# Mutating a nanobody against an antiterminator Q protein

The target is an antiterminator Q family protein from Gammaproteobacteria, or possibly one domain of it. The site spans several helices and neighboring loops, mixing hydrophobic and charged side chains.

Target sequence: MSTVDTDLQLERWGRWVRTSSGIPKCNGIMGRIADMAGGVVGEEPMQDDEAMLIDRLVGMVGNRKSQMHKRALIGWYIHEYETLRALGKAMGVSKDKAGQLKNEAVAWIDGALSGQAAMSA

Starting nanobody (VHH, 119 residues): QVQLVESGGGLVQPGGSLRLSCAASGFTFDDYDMYWVRQAPGKGPEWLSHMLGFFGDTKYTDSVKGRFTISRDNAKNTLYLQMNSLKPDDTAVYYCVARDYLQGGTVYWGQGTQVTVSS

In silico complex, binder last:
């Protein structure tokens, strides 16, 4: 899987987080909380099991890389800061550092997804 | 375990003010987005405001913008909603809501606090 494909899956995951209400049903009264936080109508919703795989991998970035790597993914894909400068400002780092954190986190997830695909195939 | 306990609701006259509190436990605010949501009788839930966890950004729905203010005290792990210029239409149960960025985007709700605005 390429990092372009992984970026697209992370964008789909971010949309799933912003728009989903049914994950988990006992707590999911309003999937529109992400929509109320500025979600965008767009692509077909990601399947829950696809999204949960990516969700788990994003969580692992916090331990395997750093909490700031994880926060860069959350800011970029869930909250959709429009530029690396805006992301860096929100995170208290330079735009170059914000880009480095995001790209390293995406690369880690790309490697993990490629390993998952190889094990499943 | 994530727990959210709202307080500060009550009966108030139109034009009055209330401050709602949400005492949170089982998590740090940096890892969660926090929301105020209300539900009036016979209506669906209405998002009012949020504060992003680590990032701190706030947003309000148009009907409360300028009248309500979301804030937090990280030392007390408490979220607040200052409500001014209350109207009868603000009568509802007010919920504090926390959304984990992860864990399937899990949403936790408090039990709610009743706000009644009546002349």
């Amino acid at each position: 899987m390429s990092t372009v494909d992984t970026d697209l899956q992370l964008e789909r995951w971010g949309r799933w987080v912003r728009t989903s209400s049914g994950i988990p049903k006992c707590n999911g009264i309003m999937g529109r909380i992400a929509d109320m936080a500025g979600g965008v109508v767009g692509e077909e919703p990601m399947q829950d099991d696809e999204a949960m795989l990516i969700d788990r991998l994003v969580g692992m970035v916090g331990n395997r890389k750093s909490q700031m790597h994880k926060r860069a993914l959350i800011g970029w894909y869930i909250h959709e800061y429009e530029t690396l400068r805006a992301l860096g400002k929100a995170m208290g780092v330079s735009k170059d550092k914000a880009g480095q954190l995001k790209n390293e986190a995406v690369a880690w997830i790309d490697g993990a997804l490629s390993g998952q695909a190889a094990m499943s195939a | 375990q994530v727990q959210l306990v709202e307080s500060g609701g009550g009966l108030v006259q139109p034009g009055g003010s209330l401050r709602l509190s949400c005492a949170a436990s089982g998590f740090t605010f940096d890892d969660y987005d926090m929301y105020w949501v209300r539900q009036a009788p016979g209506k669906g839930p209405e998002w009012l405001s949020h504060m992003l966890g680590f990032f701190g950004d706030t947003k309000y729905t148009d009907s409360v913008k300028g009248r309500f203010t979301i804030s937090r005290d990280n030392a007390k792990n408490t979220l607040y909603l200052q409500m001014n210029s209350l109207k009868p239409d603000d009568t509802a149960v007010y919920y504090c809501v926390a959304r984990d960025y992860l864990q399937g985007g899990t949403v936790y709700w408090g039990q709610g606090t009743q706000v009644t605005v009546s002349s």

Every statement about binding here rests on scoring the interface of a predicted structure, so neither structures nor outcomes are measured. Numbering is sequential along each chain, with no antibody scheme, and residues belong to the nanobody unless marked as the target's.

At the start, CDR2 lies against the region around target R71, H79 and M91, while CDR3 reaches target W13, V17, D55 and I74. Each step mutates the parent, meaning the best design so far.

## Step 1: L52→S

L52 in CDR2 rests against target H79. With serine there, the design ranks lower, and the model cannot place it reliably. Serine is short and polar, so it probably gives up the nonpolar cover that leucine provides for the histidine ring.

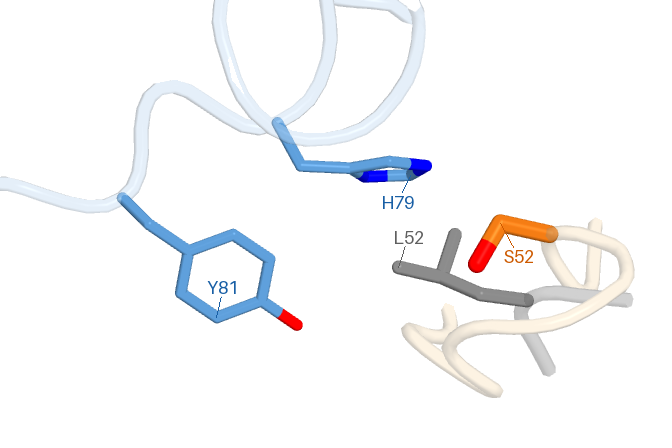
L52→S near target H79 and Y81, with the old side chain gray, the new one orange and target residues blue. Throughout, dashed lines are the polar contacts of just the one model drawn; the text follows the consensus of the predictions, so the two can differ.

## Step 2: R99→Y/Y101→S

In CDR3, R99 touches target V17 and hydrogen bonds to its backbone, while Y101 leans on target I74 and H79. This pair is predicted to bind far worse. No dependable pose emerges. Losing the ring at 101 or crowding position 99 could be responsible.

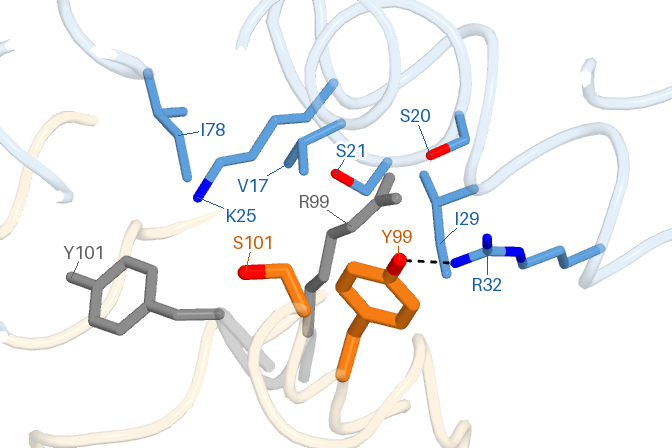
R99→Y/Y101→S with target V17, S20, S21 and I78.

## Step 3: F54→W/F55→L

Both CDR2 phenylalanines contact target R71 and M91. F54 also meets target M68, and F55 spreads over target G75, H79, Y81 and A90. The variant ranks worse, with an uncertain placement. Enlarging one ring while removing the other may spoil their joint fit.

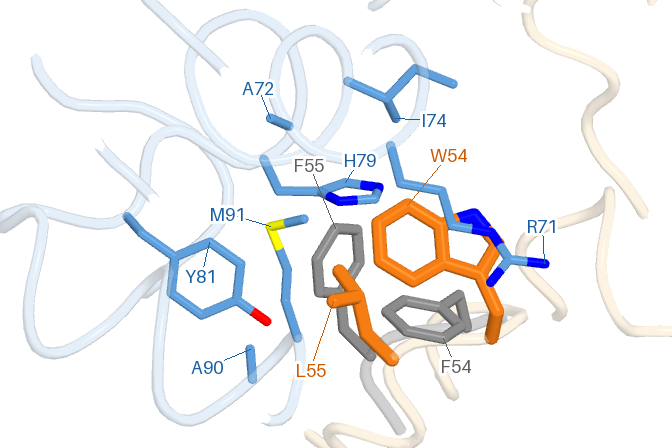
F54→W/F55→L among target R71, H79, Y81, A90 and M91.

## Step 4: F54→Y/Y101→S

F54 sits against target M68, R71 and M91, and Y101 against target I74 and H79. Together these mutations are expected to hurt. The new contacts are unresolved, but both changes make largely hydrophobic contacts more polar, which may be the cost.

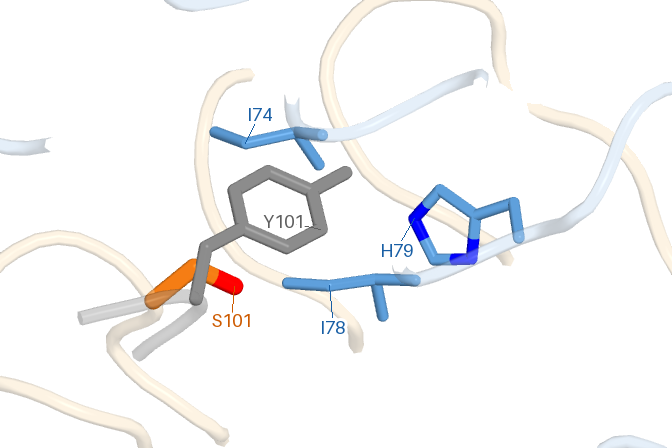
Y101→S laid onto the parent's pose, beside target I74, I78 and H79.

## Step 5: L52→R

Arginine replaces the leucine touching target H79. By the model, this variant is less likely to bind, and it has no trustworthy pose. Since both a small polar residue and a long charged one lose ground, leucine's shape and hydrophobicity probably matter.

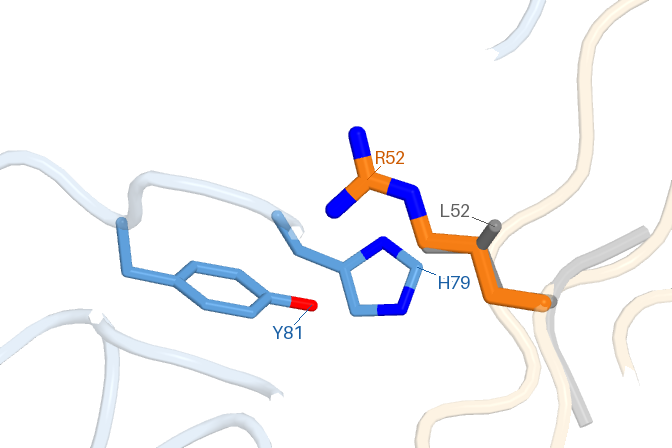
L52→R beside target H79 and Y81.

## Step 6: G105→P

G105 in CDR3 only grazes target D55. Proline is predicted to bind better, and this design becomes the parent.

P105 nestles against target W16 and S20, and the pose shifts. V37 and P45 now reach target P24, and W47 meets target C26. R99 stops packing against target V17, and Q103 loses its backbone hydrogen bond to target D55. Proline rings often pair well with tryptophan, and this one may also stiffen the loop.

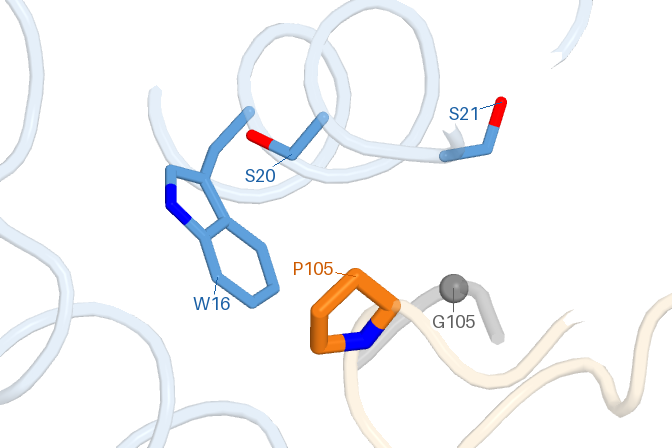
G105→P with target W16, S20 and S21.

## Step 7: R99→H/Y101→L

R99 now lies on target I23, and Y101 still touches target I74 and H79. The double mutant ranks higher and is carried forward.

H99 contacts target S21 and I23, while L101 meets target I78 and H79. Elsewhere, D30 gains a salt bridge to target R71, K59 reaches target G28, and W47 trades target C26 for target I23. V37 and P45 leave target P24. The more compact side chains may let CDR3 seat more snugly, though neither can be credited alone.

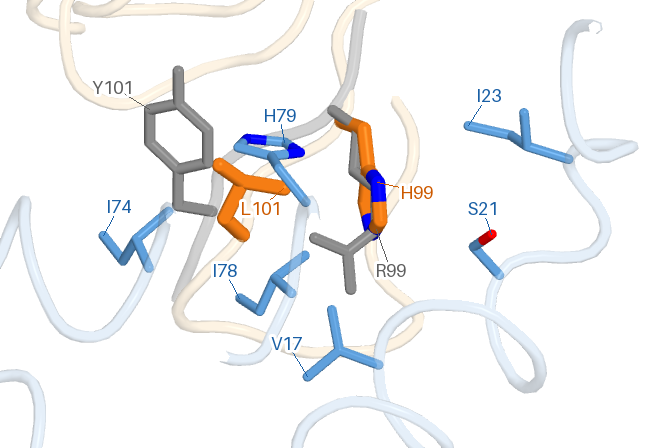
R99→H/Y101→L with target S21, I23, I74, I78 and H79.

## Step 8: F54→Y/T106→H

F54 contacts target M68, R71 and M91, whereas T106 in CDR3 has no consistent partner. The result ranks lower. H106 also finds no lasting contact. Y54 hydrogen bonds to the backbone of target M91 but leaves target M68, and K59 loses target G28. The new bond may not repay the lost packing.

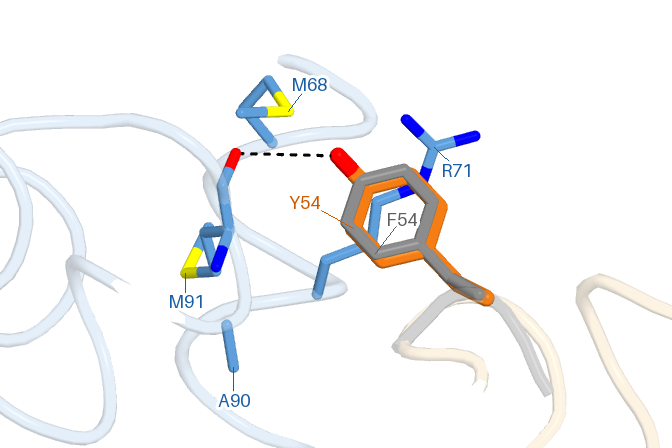
F54→Y among target M68, R71, A90 and M91.

## Step 9: D30→S/L52→P

D30 in CDR1 pairs with target R71, and L52 touches target H79. Predicted binding is far worse. The salt bridge disappears, although P52 still meets target H79. V97 gains target I23, but W47 loses it, K59 loses target G28 and P105 loses target S20. Such scattered changes suggest that the nanobody sits differently, perhaps because proline distorts CDR2.

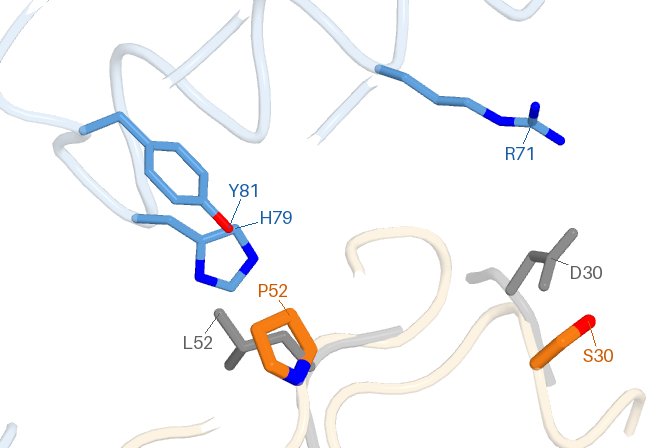
D30→S/L52→P with target R71, H79 and Y81.

## Step 10: D30→S/F54→Y

Both old residues engage target R71, D30 by charge and F54 by packing. The model finds this pair less likely to bind. S30 has no stable partner, Y54 exchanges target M68 and M91 for target I74, and K59 slips off target G28. Either the missing salt bridge or the displaced ring could explain the drop.

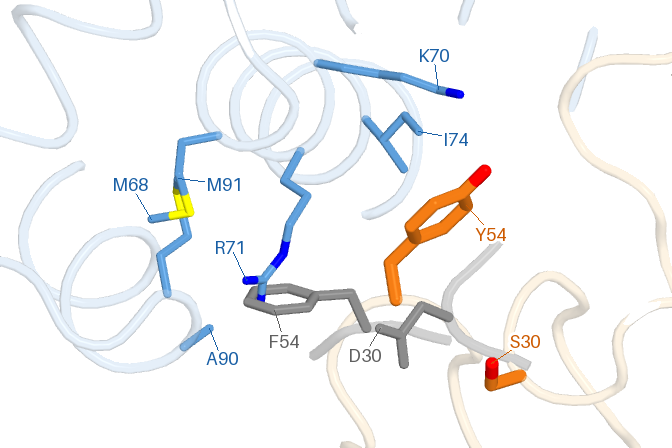
D30→S/F54→Y with target M68, R71, I74 and M91.

## Step 11: D57→R/L102→V

D57 in CDR2 touches and hydrogen bonds to target Y81, while L102 in CDR3 tucks among target W13, V58 and K70. This variant ranks far lower and cannot be placed with confidence. Arginine cannot accept a hydrogen bond as aspartate does, and valine has less reach than leucine, so both are plausible causes.

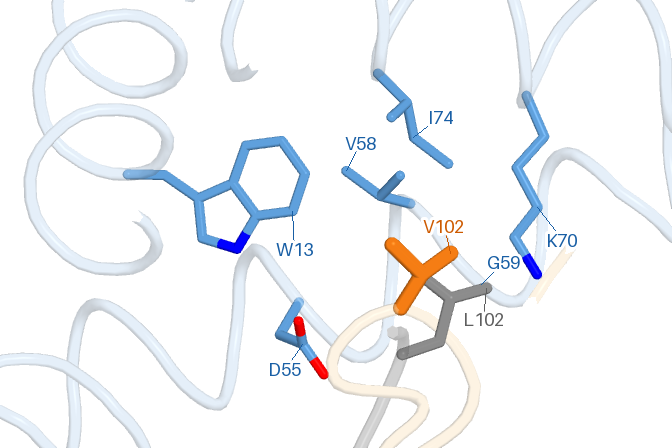
L102→V with target W13, V58, K70 and I74.

## Step 12: D33→T/F54→I

D33 in CDR1 just brushes target H79, and F54 lies against target M68, R71 and M91. The combination is expected to hurt badly, and its pose is unclear. Isoleucine lacks the flat face that suits methionine and arginine, though threonine may also fit poorly at 33.

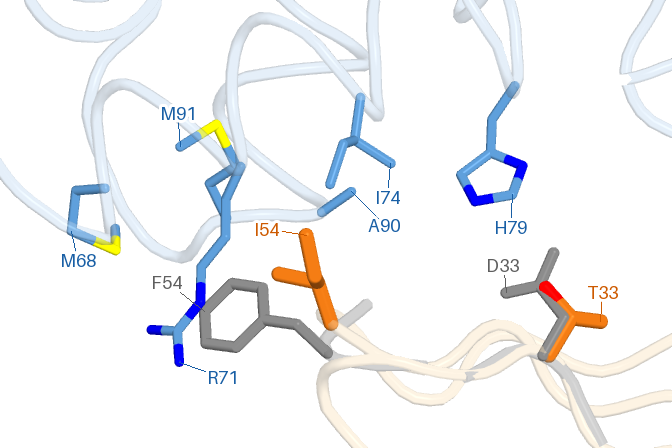
D33→T/F54→I laid onto the parent's pose, with target M68, R71, H79 and M91.

## Step 13: D33→K

This mutation reverses the charge of a residue in light contact with target H79. It ranks far worse, leaving no reliable pose to inspect. Lysine may be too long for the space, or its charge may be unwelcome near a basic part of the target.

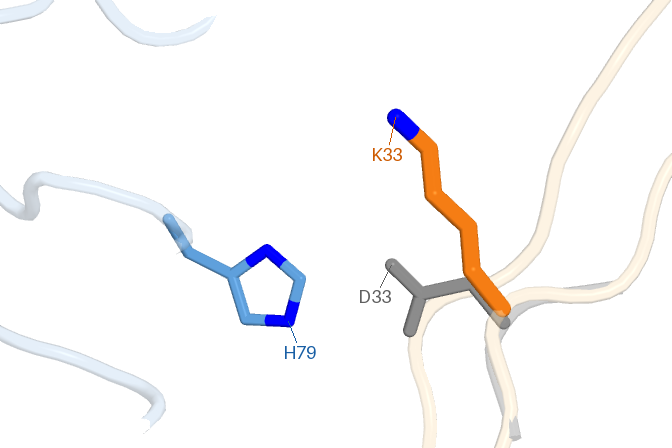
D33→K laid onto the parent's pose, beside target H79.

## Step 14: D33→S/K59→F

D33 skims target H79, and K59 in CDR2 lies along target G28 and I29. The pair is predicted to bind better and becomes the parent. S33 stays in marginal contact with target H79, while F59 covers target G28 alone. A glycine leaves its backbone exposed, which may suit a flat ring better than a flexible, charged lysine.

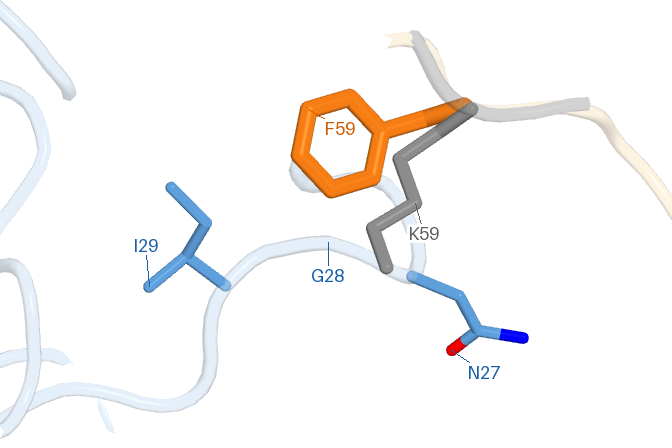
K59→F beside target N27, G28 and I29.

## Step 15: S33→D

S33, at the edge of target H79, returns to aspartate while F59 stays. The rank is essentially unchanged, so the parent keeps serine. D33 makes the same faint contact, although H50 loses target C26 and L102 loses target K70 and I74. This reversion isolates K59→F as the likely source of the gain in step 14.

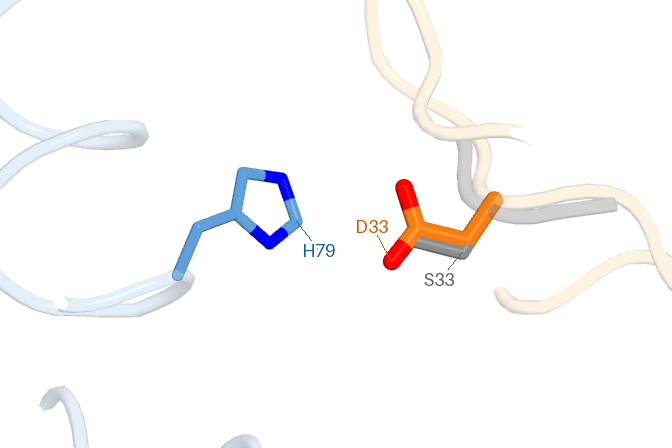
S33→D next to target H79.

## Step 16: S33→L

Leucine replaces the serine that hardly reaches target H79. By the model, binding becomes far less likely. L33 does pack against target H79, so the contacts alone do not explain the result. Taken with lysine, it suggests that this position has little tolerance for bulk.

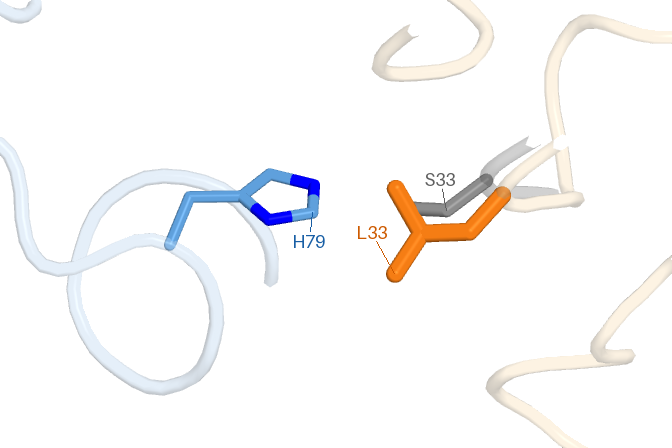
S33→L next to target H79.

## Step 17: L52→P

Proline alone now replaces the leucine resting on target H79. The design ranks far lower. P52 keeps that contact, but H50 loses target C26, F54 loses target M68 and F55 loses target M91. Proline restricts the backbone and removes its amide hydrogen, which probably pulls neighboring CDR2 residues out of place.

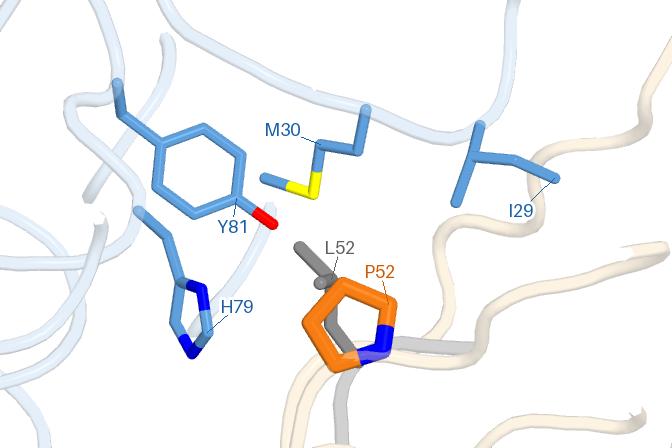
L52→P with target I29, M30, H79 and Y81.

## Step 18: L52→P/F54→Y

In the parent, L52 meets target H79, and F54 meets target M68, R71 and M91. Changing both is predicted to bind worse, though less severely than proline alone.

P52 stays on target H79. Y54 contacts target K70, R71 and I74, with a backbone hydrogen bond to target R71. G53 gains a backbone hydrogen bond to target H79, and F55 reaches target L87. This rearrangement may partly offset the proline, but D30 and D31 lose their salt bridges to target R71 and K70, respectively.

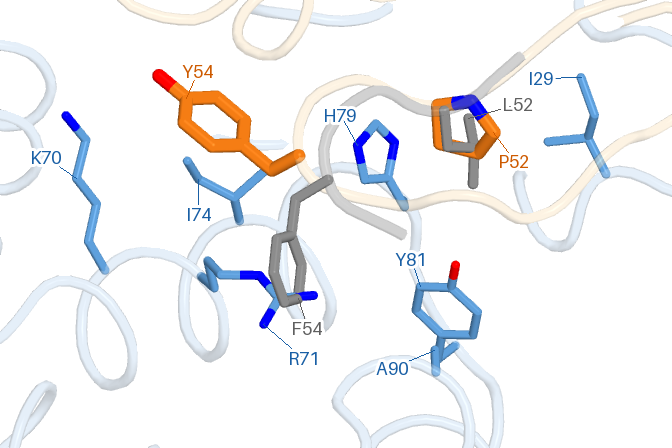
L52→P/F54→Y with target K70, R71, I74 and H79.

## Step 19: D31→S/F54→V

D31 in CDR1 forms a salt bridge with target K70, and F54 rests on target M68, R71 and M91. The variant ranks far worse, and the model settles on no clear pose. Removing a charge partner and an aromatic ring probably weakens the hold on this helix, but their shares cannot be separated.

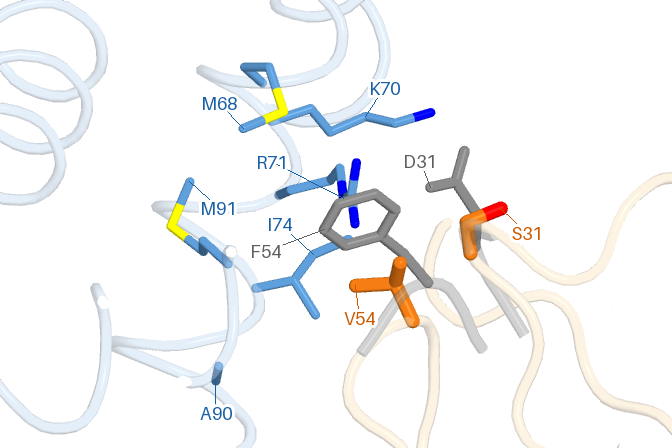
D31→S/F54→V with target M68, K70, R71 and M91.

## What this target wants from a binder

The best design comes from step 14 and ranks far higher than the start, with a confidently predicted interface. It carries D33→S/K59→F/R99→H/Y101→L/G105→P.

Final sequence: QVQLVESGGGLVQPGGSLRLSCAASGFTFDDYSMYWVRQAPGKGPEWLSHMLGFFGDTFYTDSVKGRFTISRDNAKNTLYLQMNSLKPDDTAVYYCVAHDLLQGPTVYWGQGTQVTVSS

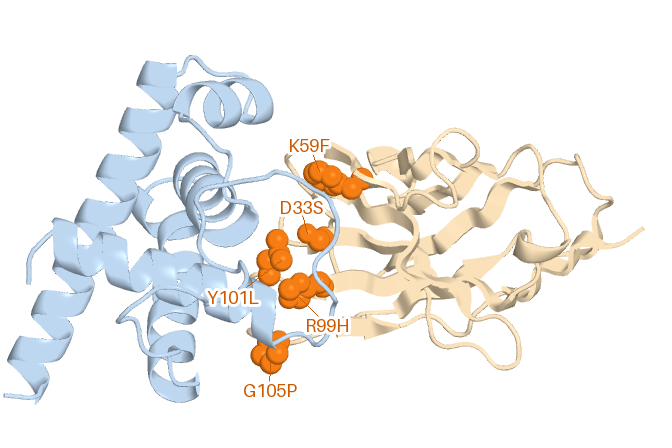
The whole final complex, with the target pale blue, the nanobody pale orange and side chains that differ from the start as orange spheres.

In CDR2, the predictions favor a hydrophobic core: leucine at 52 against target H79, and phenylalanines at 54 and 55 around target R71 and M91. Every variant that changes F54 ranks lower, although each also carries another mutation. Beside this core, D57 hydrogen bonds to target Y81, and phenylalanine is preferred to lysine at 59, over target G28.

In CDR3, they favor proline at 105 against target W16 and S20. They also prefer the compact pair of H99, on target V17, S21 and I23, and L101, on target I78. L102 supplies hydrophobic reach to target W13, K70 and I74. In CDR1, acidic D30 and D31 complement target R71 and K70. The support for keeping D30, D31, F55, D57 and L102 comes only from their contacts and from double mutants.

The predictions argue against proline, serine or arginine at 52, and against large side chains at 33, where serine and aspartate do about equally well. They also caution against trading established packing or salt bridges for a new hydrogen bond.